User: An arginine sits in a loop of AlpA, the prophage CP4-57 regulatory protein from Collimonas, facing an antibody Fv. Here are the sequences.

Target: MTVPLACLQMKALTKKLSMSRSSIYKLIQCQESNFPVGFPVMGGRAMYYIESEVDEWLISQRQKSQLMH

Starting Fv: VH: QVQLVQSGAEVKKPGASVKVSCKVSGYTFSNFYIHWVRQAPGKGLEWMGGFDPDFEEAIYAQKFQGRVTMTEDTSTDTAYMELSSLRSEDTAVYYCATPAEGSPPLETFDPWGQGTLVTVSS VL: QSVVTQPPSVSAAPGQKVTISCSGSSSKIGSNYVSWYQQLPGTAPKLLIYDNNKRPSGIPDRFSGSKSGTSATLGITGLQTGDEADYYCGTGDYSLETAVFGGGTKLTVL

Predicted complex (target, then binder):
Amino acid sequence: MTVPLACLQMKALTKKLSMSRSSIYKLIQCQESNFPVGFPVMGGRAMYYIESEVDEWLISQRQKSQLMH
Amino acid sequence: QVQLVQSGAEVKKPGASVKVSCKVSGYTFSNFYIHWVRQAPGKGLEWMGGFDPDFEEAIYAQKFQGRVTMTEDTSTDTAYMELSSLRSEDTAVYYCATPAEGSPPLETFDPWGQGTLVTVSS
Amino acid sequence: QSVVTQPPSVSAAPGQKVTISCSGSSSKIGSNYVSWYQQLPGTAPKLLIYDNNKRPSGIPDRFSGSKSGTSATLGITGLQTGDEADYYCGTGDYSLETAVFGGGTKLTVL
Repeated sequence: MTVPLACLQMKALTKKLSMSRSSIYKLIQCQESNFPVGFPVMGGRAMYYIESEVDEWLISQRQKSQLMH
Repeated sequence: QVQLVQSGAEVKKPGASVKVSCKVSGYTFSNFYIHWVRQAPGKGLEWMGGFDPDFEEAIYAQKFQGRVTMTEDTSTDTAYMELSSLRSEDTAVYYCATPAEGSPPLETFDPWGQGTLVTVSS
Repeated sequence: QSVVTQPPSVSAAPGQKVTISCSGSSSKIGSNYVSWYQQLPGTAPKLLIYDNNKRPSGIPDRFSGSKSGTSATLGITGLQTGDEADYYCGTGDYSLETAVFGGGTKLTVL
């Protein structure tokens, strides 16, 4: 039994994270963020992100915040 | 294997408009960010703007805001740049380009179209 | 818009090495990947370097890139007369959602 994968493009990613496109691109370029790596599909130019990796990243950010307090 | 093929050279008078096309060929897909970059004779590259197909909107360099419109027709895989109120200083080669595969949209352009010369003269 | 600066020209003899600098702000070169383009006379720009220091397939290893702080550098070794061209750096500004090119550097091979 396999876990279904879901992918997000930037528009869906803005909705999921409640962040602007501009803020997400800055996040992607920030080496310290460890934000999930986007990838192209079928030689296309659109970037896709695996939703479960984004979820894991969010959990890690909450954990880091808790450790700082 | 992606190619960008642009429309032919144009000669325009001051005050006219020009619309340059950029057809995407290679593997078929509808989701294609297209940048427009111009180069006046003997000058450097000047980014004009780009069209984001996911958001179906264009972002323009401030210098061109109000004079330029960038659109895409996904049924023909063709991008368009229209520049209005032409002046002699708009004489340039106009390139389309796309973000490189696997790159964020603003940093790496590959491939480029062959360029379209627009000459504005009275 | 922030300015990204390149020297207007550089020159060196065949077989020599040259470097071309590209300087900008922390919000541009400091925070973002840098690309480099070669433009031979009468042709469209061609990608030489992406992600600061990576070469696309078909670009010889005598072309190299690096970035430190708010400055990026293109290095060319073993200069050939065919390397005579204009060279541009490029980067993004994600706060403004714009792309930015350097002013360009004319390389002369003497």

Expert: That arginine is target Arg45, with each chain numbered sequentially. All structures and binding effects here are predictions, not experimental findings.

User: Does heavy F29T/light Y94P give the target a stronger partner?

Expert: No, a far weaker one is predicted. Light Tyr94 starts against target Tyr25 and Gln29, hydrogen-bonding through its backbone to Ser22, while heavy Phe29 has no steady contact. Proline lacks both the aromatic ring and the backbone NH, which may matter. The candidate has no reliable pose.

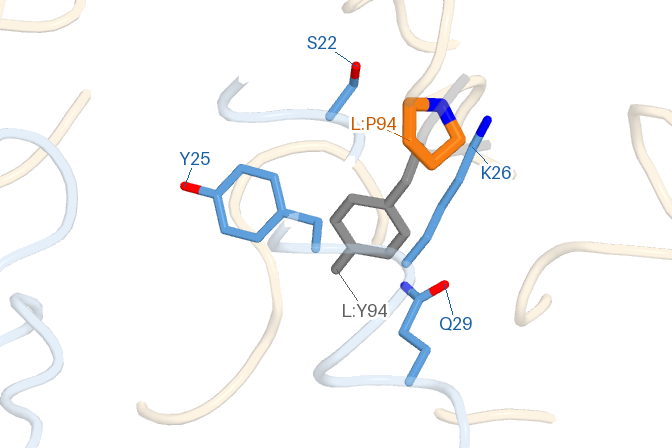
Light Y94P near target Ser22, Tyr25 and Gln29, with old side chains gray, new ones orange and target residues blue. In every panel, a dashed line is a polar contact in that particular model; the description keeps to bonds found in a majority of the models.

User: With heavy D54H/P99E/E101Y and light N32S, would binding strengthen?

Expert: No, it is predicted to weaken. Heavy Asp54 bonds to the target backbone at Met10 and Lys11, and heavy Pro99's backbone to target Arg45. No dependable pose shows what replaces these bonds.

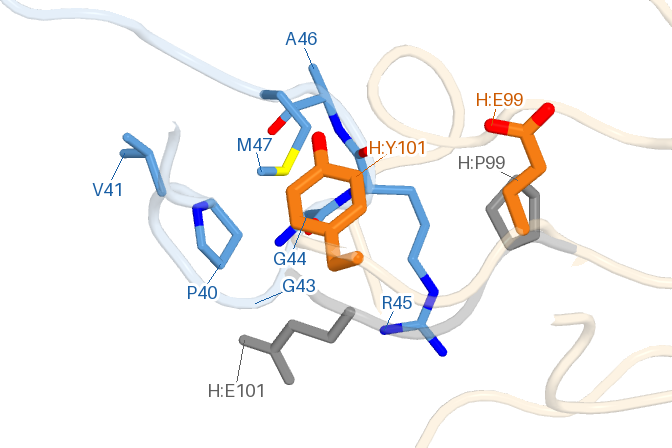
Heavy E101Y/P99E overlaid on the earlier pose, near target Pro40 and Arg45.

User: Does heavy Y27E/light S95T retain, exceed or fall short of baseline binding?

Expert: It exceeds it in the model and becomes the baseline. Light Thr95 keeps serine's hydrogen bond to target Lys26, and heavy position 27 still only grazes target Met42. Target Gln29 gains bonds from light Tyr33 and Tyr94 and packing from heavy Pro104, possibly explaining the improvement.

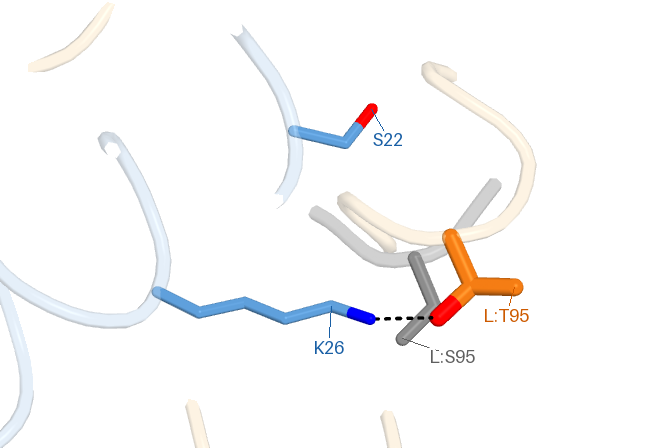
Light S95T near target Ser22 and Lys26.

User: Does heavy S30K/P111R with light Y94R enhance affinity?

Expert: No, predicted affinity is diminished. The pose shifts, light Arg94 gives up tyrosine's packing on the target helix, and heavy Ser30, Phe32 and Pro99 contacts with target Arg45 disappear. Added positive charge may suit this basic surface poorly.

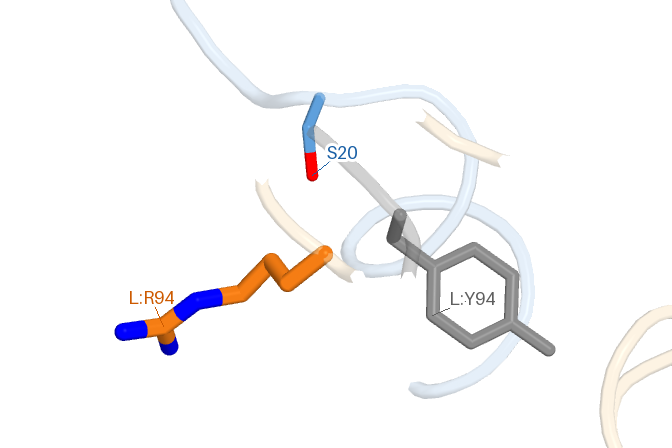
Light Y94R near target Ser20, with the old binder overlaid on the new pose.

User: Is heavy S30Y/D54F/P105N with light N32P an improvement or a liability?

Expert: A large predicted liability. It replaces heavy Ser30, bonded to target Arg45's backbone, and heavy Pro105, resting on target Tyr25. With the pose unresolved, the cause is unclear.

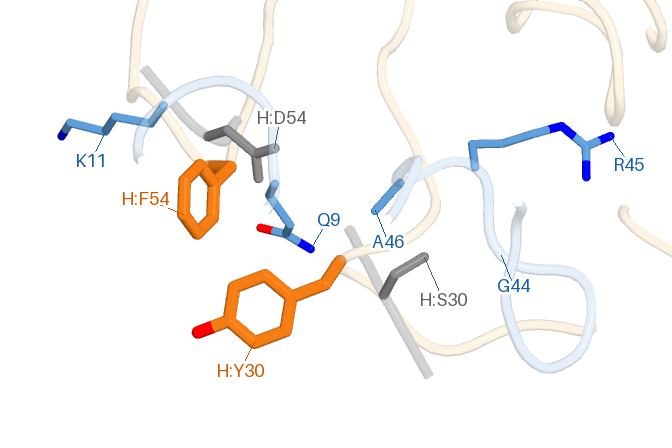
Heavy D54F/S30Y overlaid on the earlier pose, near target Lys11 and Arg45.

User: Should we expect improvement from heavy F29V/D52E/E101H/E107Q?

Expert: No, expect a decline. Heavy Glu52 gains a salt bridge to target Arg21, but heavy Glu57 loses its own. Heavy Val29 barely reaches target Met42, where phenylalanine packed, and heavy His101 trades target Arg45 packing for a bond to Gly44's backbone.

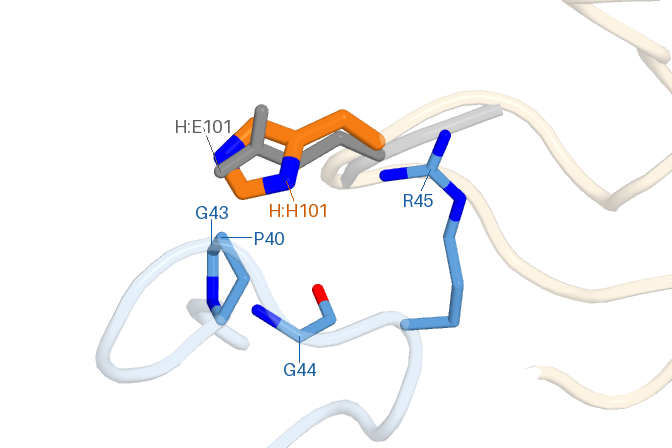
Heavy E101H near target Pro40, Gly44 and Arg45.

User: Does heavy S30K/A58P with light T95S make a stronger partner?

Expert: No, a weaker one in the model. The pose shifts, and the bonds from heavy position 30 to target Arg45 and light position 95 to target Lys26 vanish. Heavy Phe55 also leaves target Met10, Lys11 and Arg21.

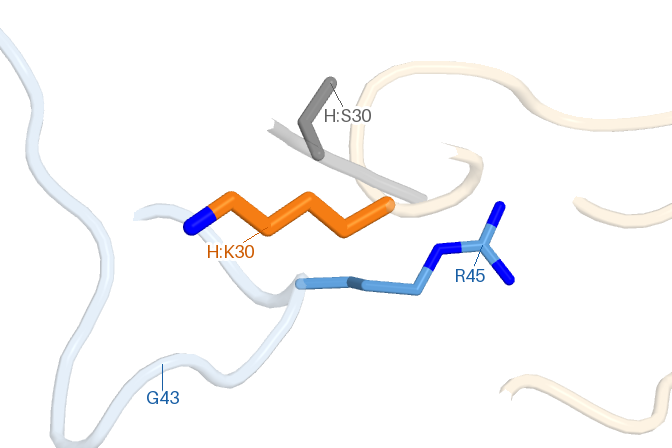
Heavy S30K near target Gly43 and Arg45, with the old binder overlaid on the new pose.

User: Would heavy F55H/light Y33D strengthen binding?

Expert: No, it would weaken sharply, by prediction, leaving no credible pose. Heavy Phe55 covers target Met10, Lys11 and Arg21, and light Tyr33 lies against target Gln29. Smaller, more polar replacements probably pack less well.

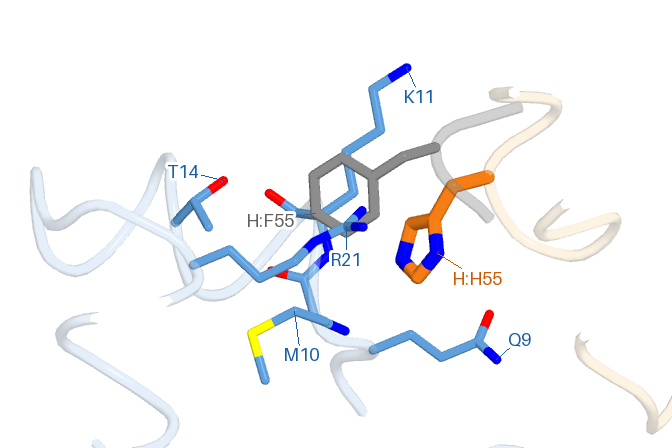
Heavy F55H near target Met10, Lys11 and Arg21.

User: How does heavy D54Q/P99T/P104L compare with the baseline?

Expert: It exceeds its predicted binding and is carried forward. Heavy Gln54 hydrogen-bonds to target Gln9, which aspartate only brushed, and heavy Thr99 keeps the backbone bond to target Arg45. Heavy Leu104 extends proline's contact with target Gln29 to Tyr25 and Ile28, plausibly burying more hydrophobic surface.

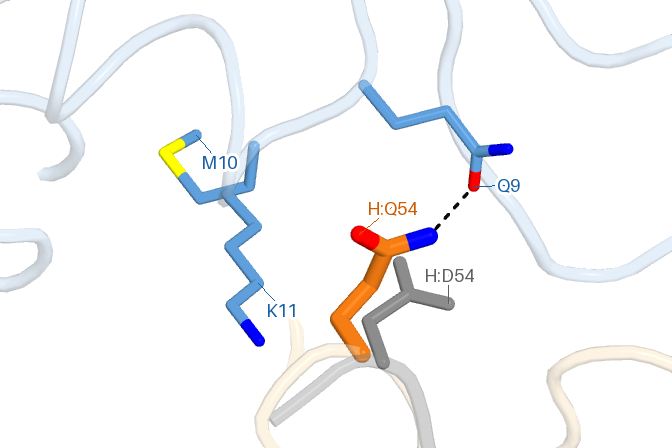
Heavy D54Q near target Gln9, Met10 and Lys11.

User: Is affinity enhanced by heavy Q54D/light N32L?

Expert: No, computed affinity is comparable, so the baseline stays. Heavy Asp54 trades target Gln9 for the Met10 and Lys11 backbone, while light Leu32 loses asparagine's bond to target Gln29. Unless the effects cancel, neither lost bond seems essential.

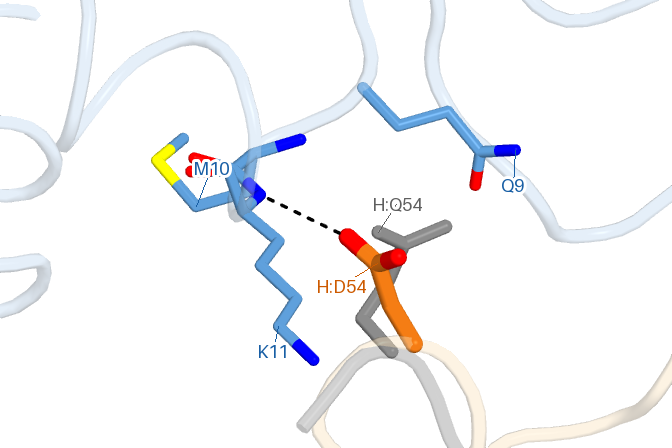
Heavy Q54D near target Gln9, Met10 and Lys11.

User: Does heavy E27D/N31M with light Y33E/Y94R help or hurt?

Expert: It is predicted to hurt. In a shifted pose, light Glu33 loses target Gln29, and light Arg94 sits near target Lys26, where like charges may repel. Heavy Met31 packs on target Arg45, but heavy Thr99's bond there goes.

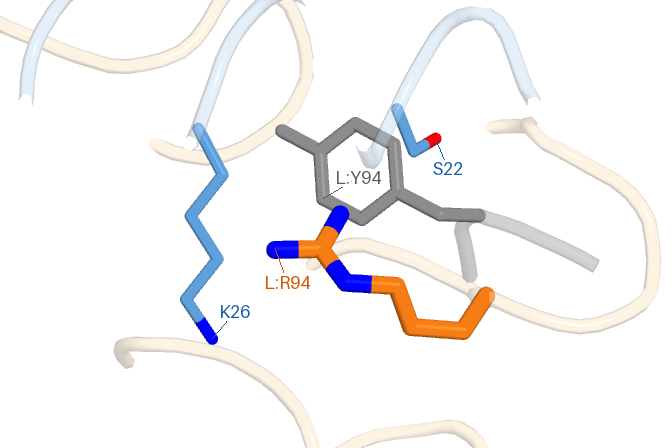
Light Y94R near target Ser22 and Lys26, with the old binder overlaid on the new pose.

User: If we introduce heavy F55Y/A100G/L104D, should the binder improve?

Expert: No, expect a steep decline, with no trustworthy pose. Heavy Asp104 would put charge where leucine meets target Tyr25 and Ile28, a likely cost. The effects of heavy Tyr55's added hydroxyl and a more flexible heavy Gly100 cannot be separated from it.

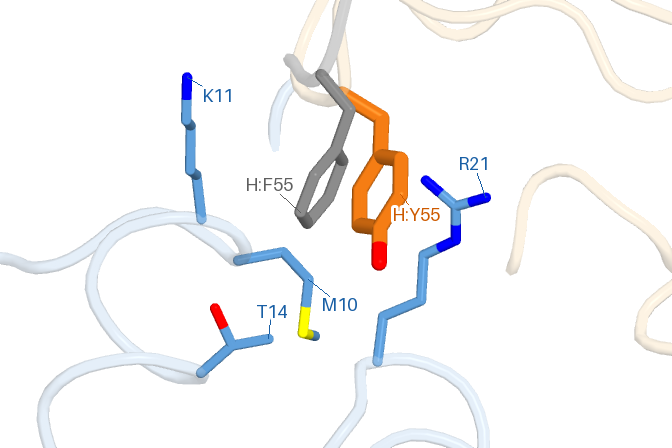
Heavy F55Y overlaid on the earlier pose, near target Met10, Lys11 and Arg21.

User: Does heavy I59Y with light Y33E/Y94R offer a stronger partner?

Expert: No, a weaker one is predicted. Heavy position 59 still just skims target Arg21. Light Arg94 packs on target Tyr25 and Lys26, but light positions 32, 33 and 94 all loosen their hold on target Gln29, possibly the main cost.

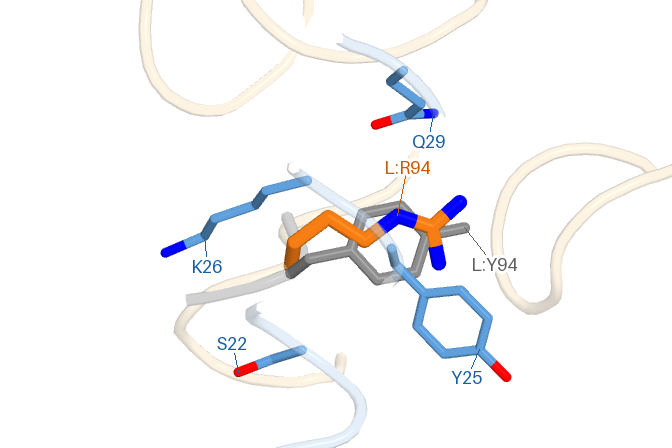
Light Y94R near target Tyr25, Lys26 and Gln29.

User: Would binding strengthen with heavy N31D/T99P/A100Y/E101F?

Expert: Yes, it is predicted to, making this the baseline. Heavy Phe101 packs on target Pro40, Val41 and Met42, a nonpolar stretch that plausibly suits it better than glutamate. Heavy Pro99 keeps the bond to target Arg45, which heavy Tyr100 hardly touches, and heavy Asp31 drops asparagine's contacts. No mutation earns sole credit.

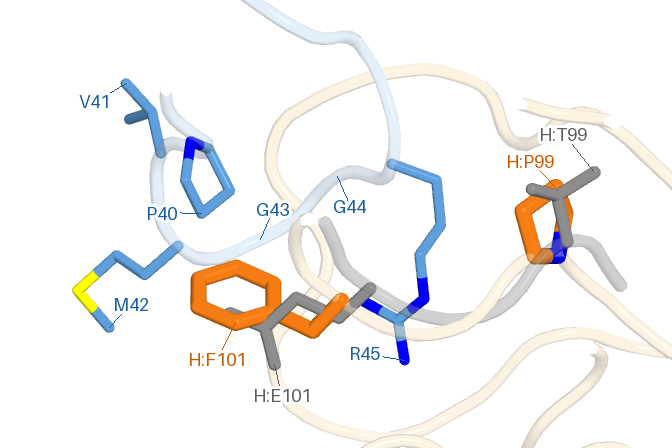
Heavy E101F/T99P near target Pro40, Val41, Met42 and Arg45.

User: Does heavy F32L/Q54A/P99D with light T95S match the baseline?

Expert: It falls far short in the model. Heavy Leu32 keeps target Arg45 but loses Gly43 and Gly44. Heavy Ala54 cannot make glutamine's hydrogen bonds, and light Ser95 slips from target Lys26. Heavy Asp99's retained backbone bond and heavy Glu27's new salt bridge, both to target Arg45, apparently cannot compensate.

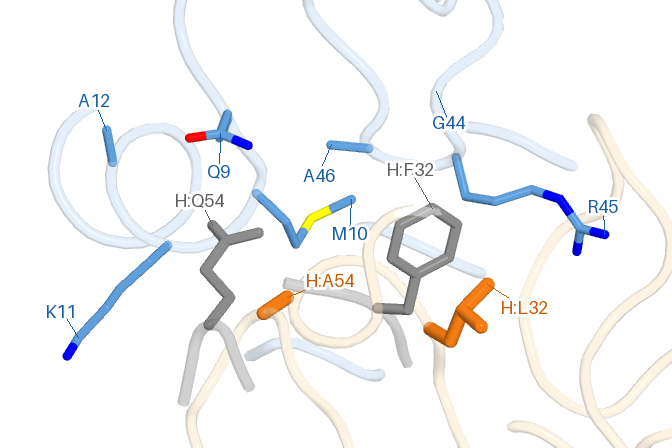
Heavy Q54A/F32L near target Gln9, Met10 and Arg45.

User: Does heavy E27A/F55V/E107I with light Y94I raise affinity?

Expert: No, predicted affinity drops greatly, and the pose is uncertain. Branched side chains replace the packing rings of heavy Phe55 and light Tyr94, and isoleucine cannot make heavy Glu107's bond to target Gln29.

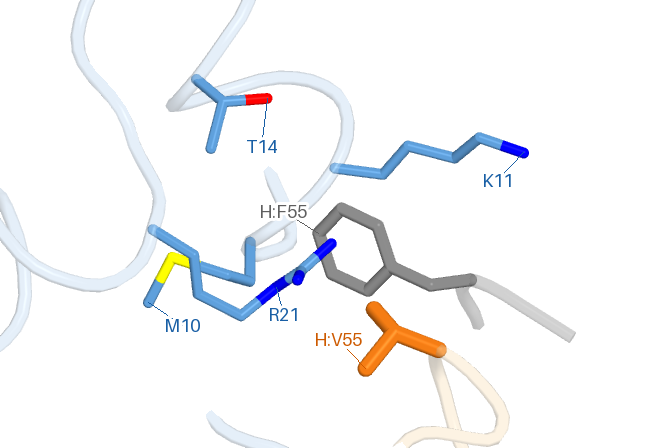
Heavy F55V near target Met10, Lys11 and Arg21.

User: Is heavy E27T/T28S/G102L with light Y94R a gain or a liability?

Expert: A major predicted liability, without a convincing pose. Light Tyr94's ring is lost again, and leucine may crowd the spot where heavy Gly102 skirts target Pro40 and Met47.

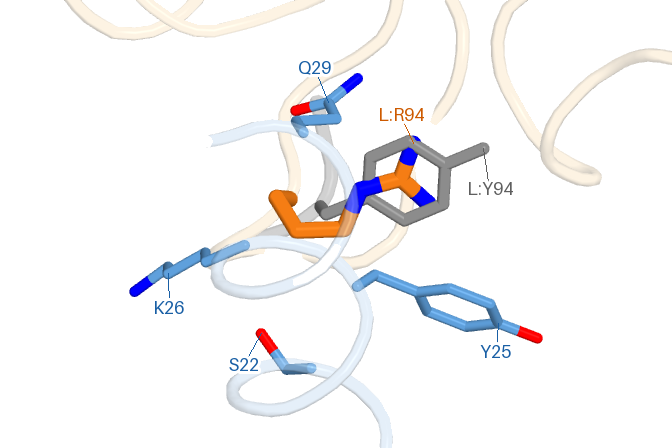
Light Y94R near target Ser22, Tyr25 and Gln29.

User: Which design is best overall?

Expert: The one carrying heavy Y27E/N31D/D54Q/A100Y/E101F/P104L and light S95T. It is predicted to bind far better than the start, with a confidently modelled interface.

Final Fv: VH: QVQLVQSGAEVKKPGASVKVSCKVSGETFSDFYIHWVRQAPGKGLEWMGGFDPQFEEAIYAQKFQGRVTMTEDTSTDTAYMELSSLRSEDTAVYYCATPYFGSLPLETFDPWGQGTLVTVSS VL: QSVVTQPPSVSAAPGQKVTISCSGSSSKIGSNYVSWYQQLPGTAPKLLIYDNNKRPSGIPDRFSGSKSGTSATLGITGLQTGDEADYYCGTGDYTLETAVFGGGTKLTVL

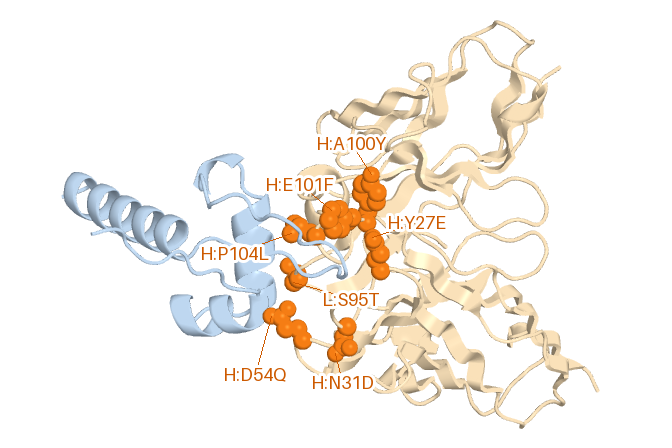
The final complex, with target pale blue, binder pale orange and side chains differing from the start as orange spheres.

User: What does this target want from a binder?

Expert: The predictions favor phenylalanines at heavy 32 and 101 against the target's Pro40 to Arg45 loop, and at heavy 55 over target Met10, Lys11 and Arg21. Heavy Glu57 and light Glu97 supply acidic partners for that arginine. Heavy 54 suits glutamine or aspartate, and heavy 99 bonds to target Arg45 through its backbone, with either proline or threonine.

Along the target's Tyr25 to Gln29 stretch, they favor heavy Leu104 and Pro105 for packing, tyrosines at light 33 and 94, and hydrogen bonds from heavy Glu107 and light Thr95.

They disfavor replacing heavy Phe55 or either of those tyrosines, enlarging heavy Ser30, and adding charge at heavy 104 or positive charge near target Lys26. Every candidate combines mutations, so these preferences remain inferences.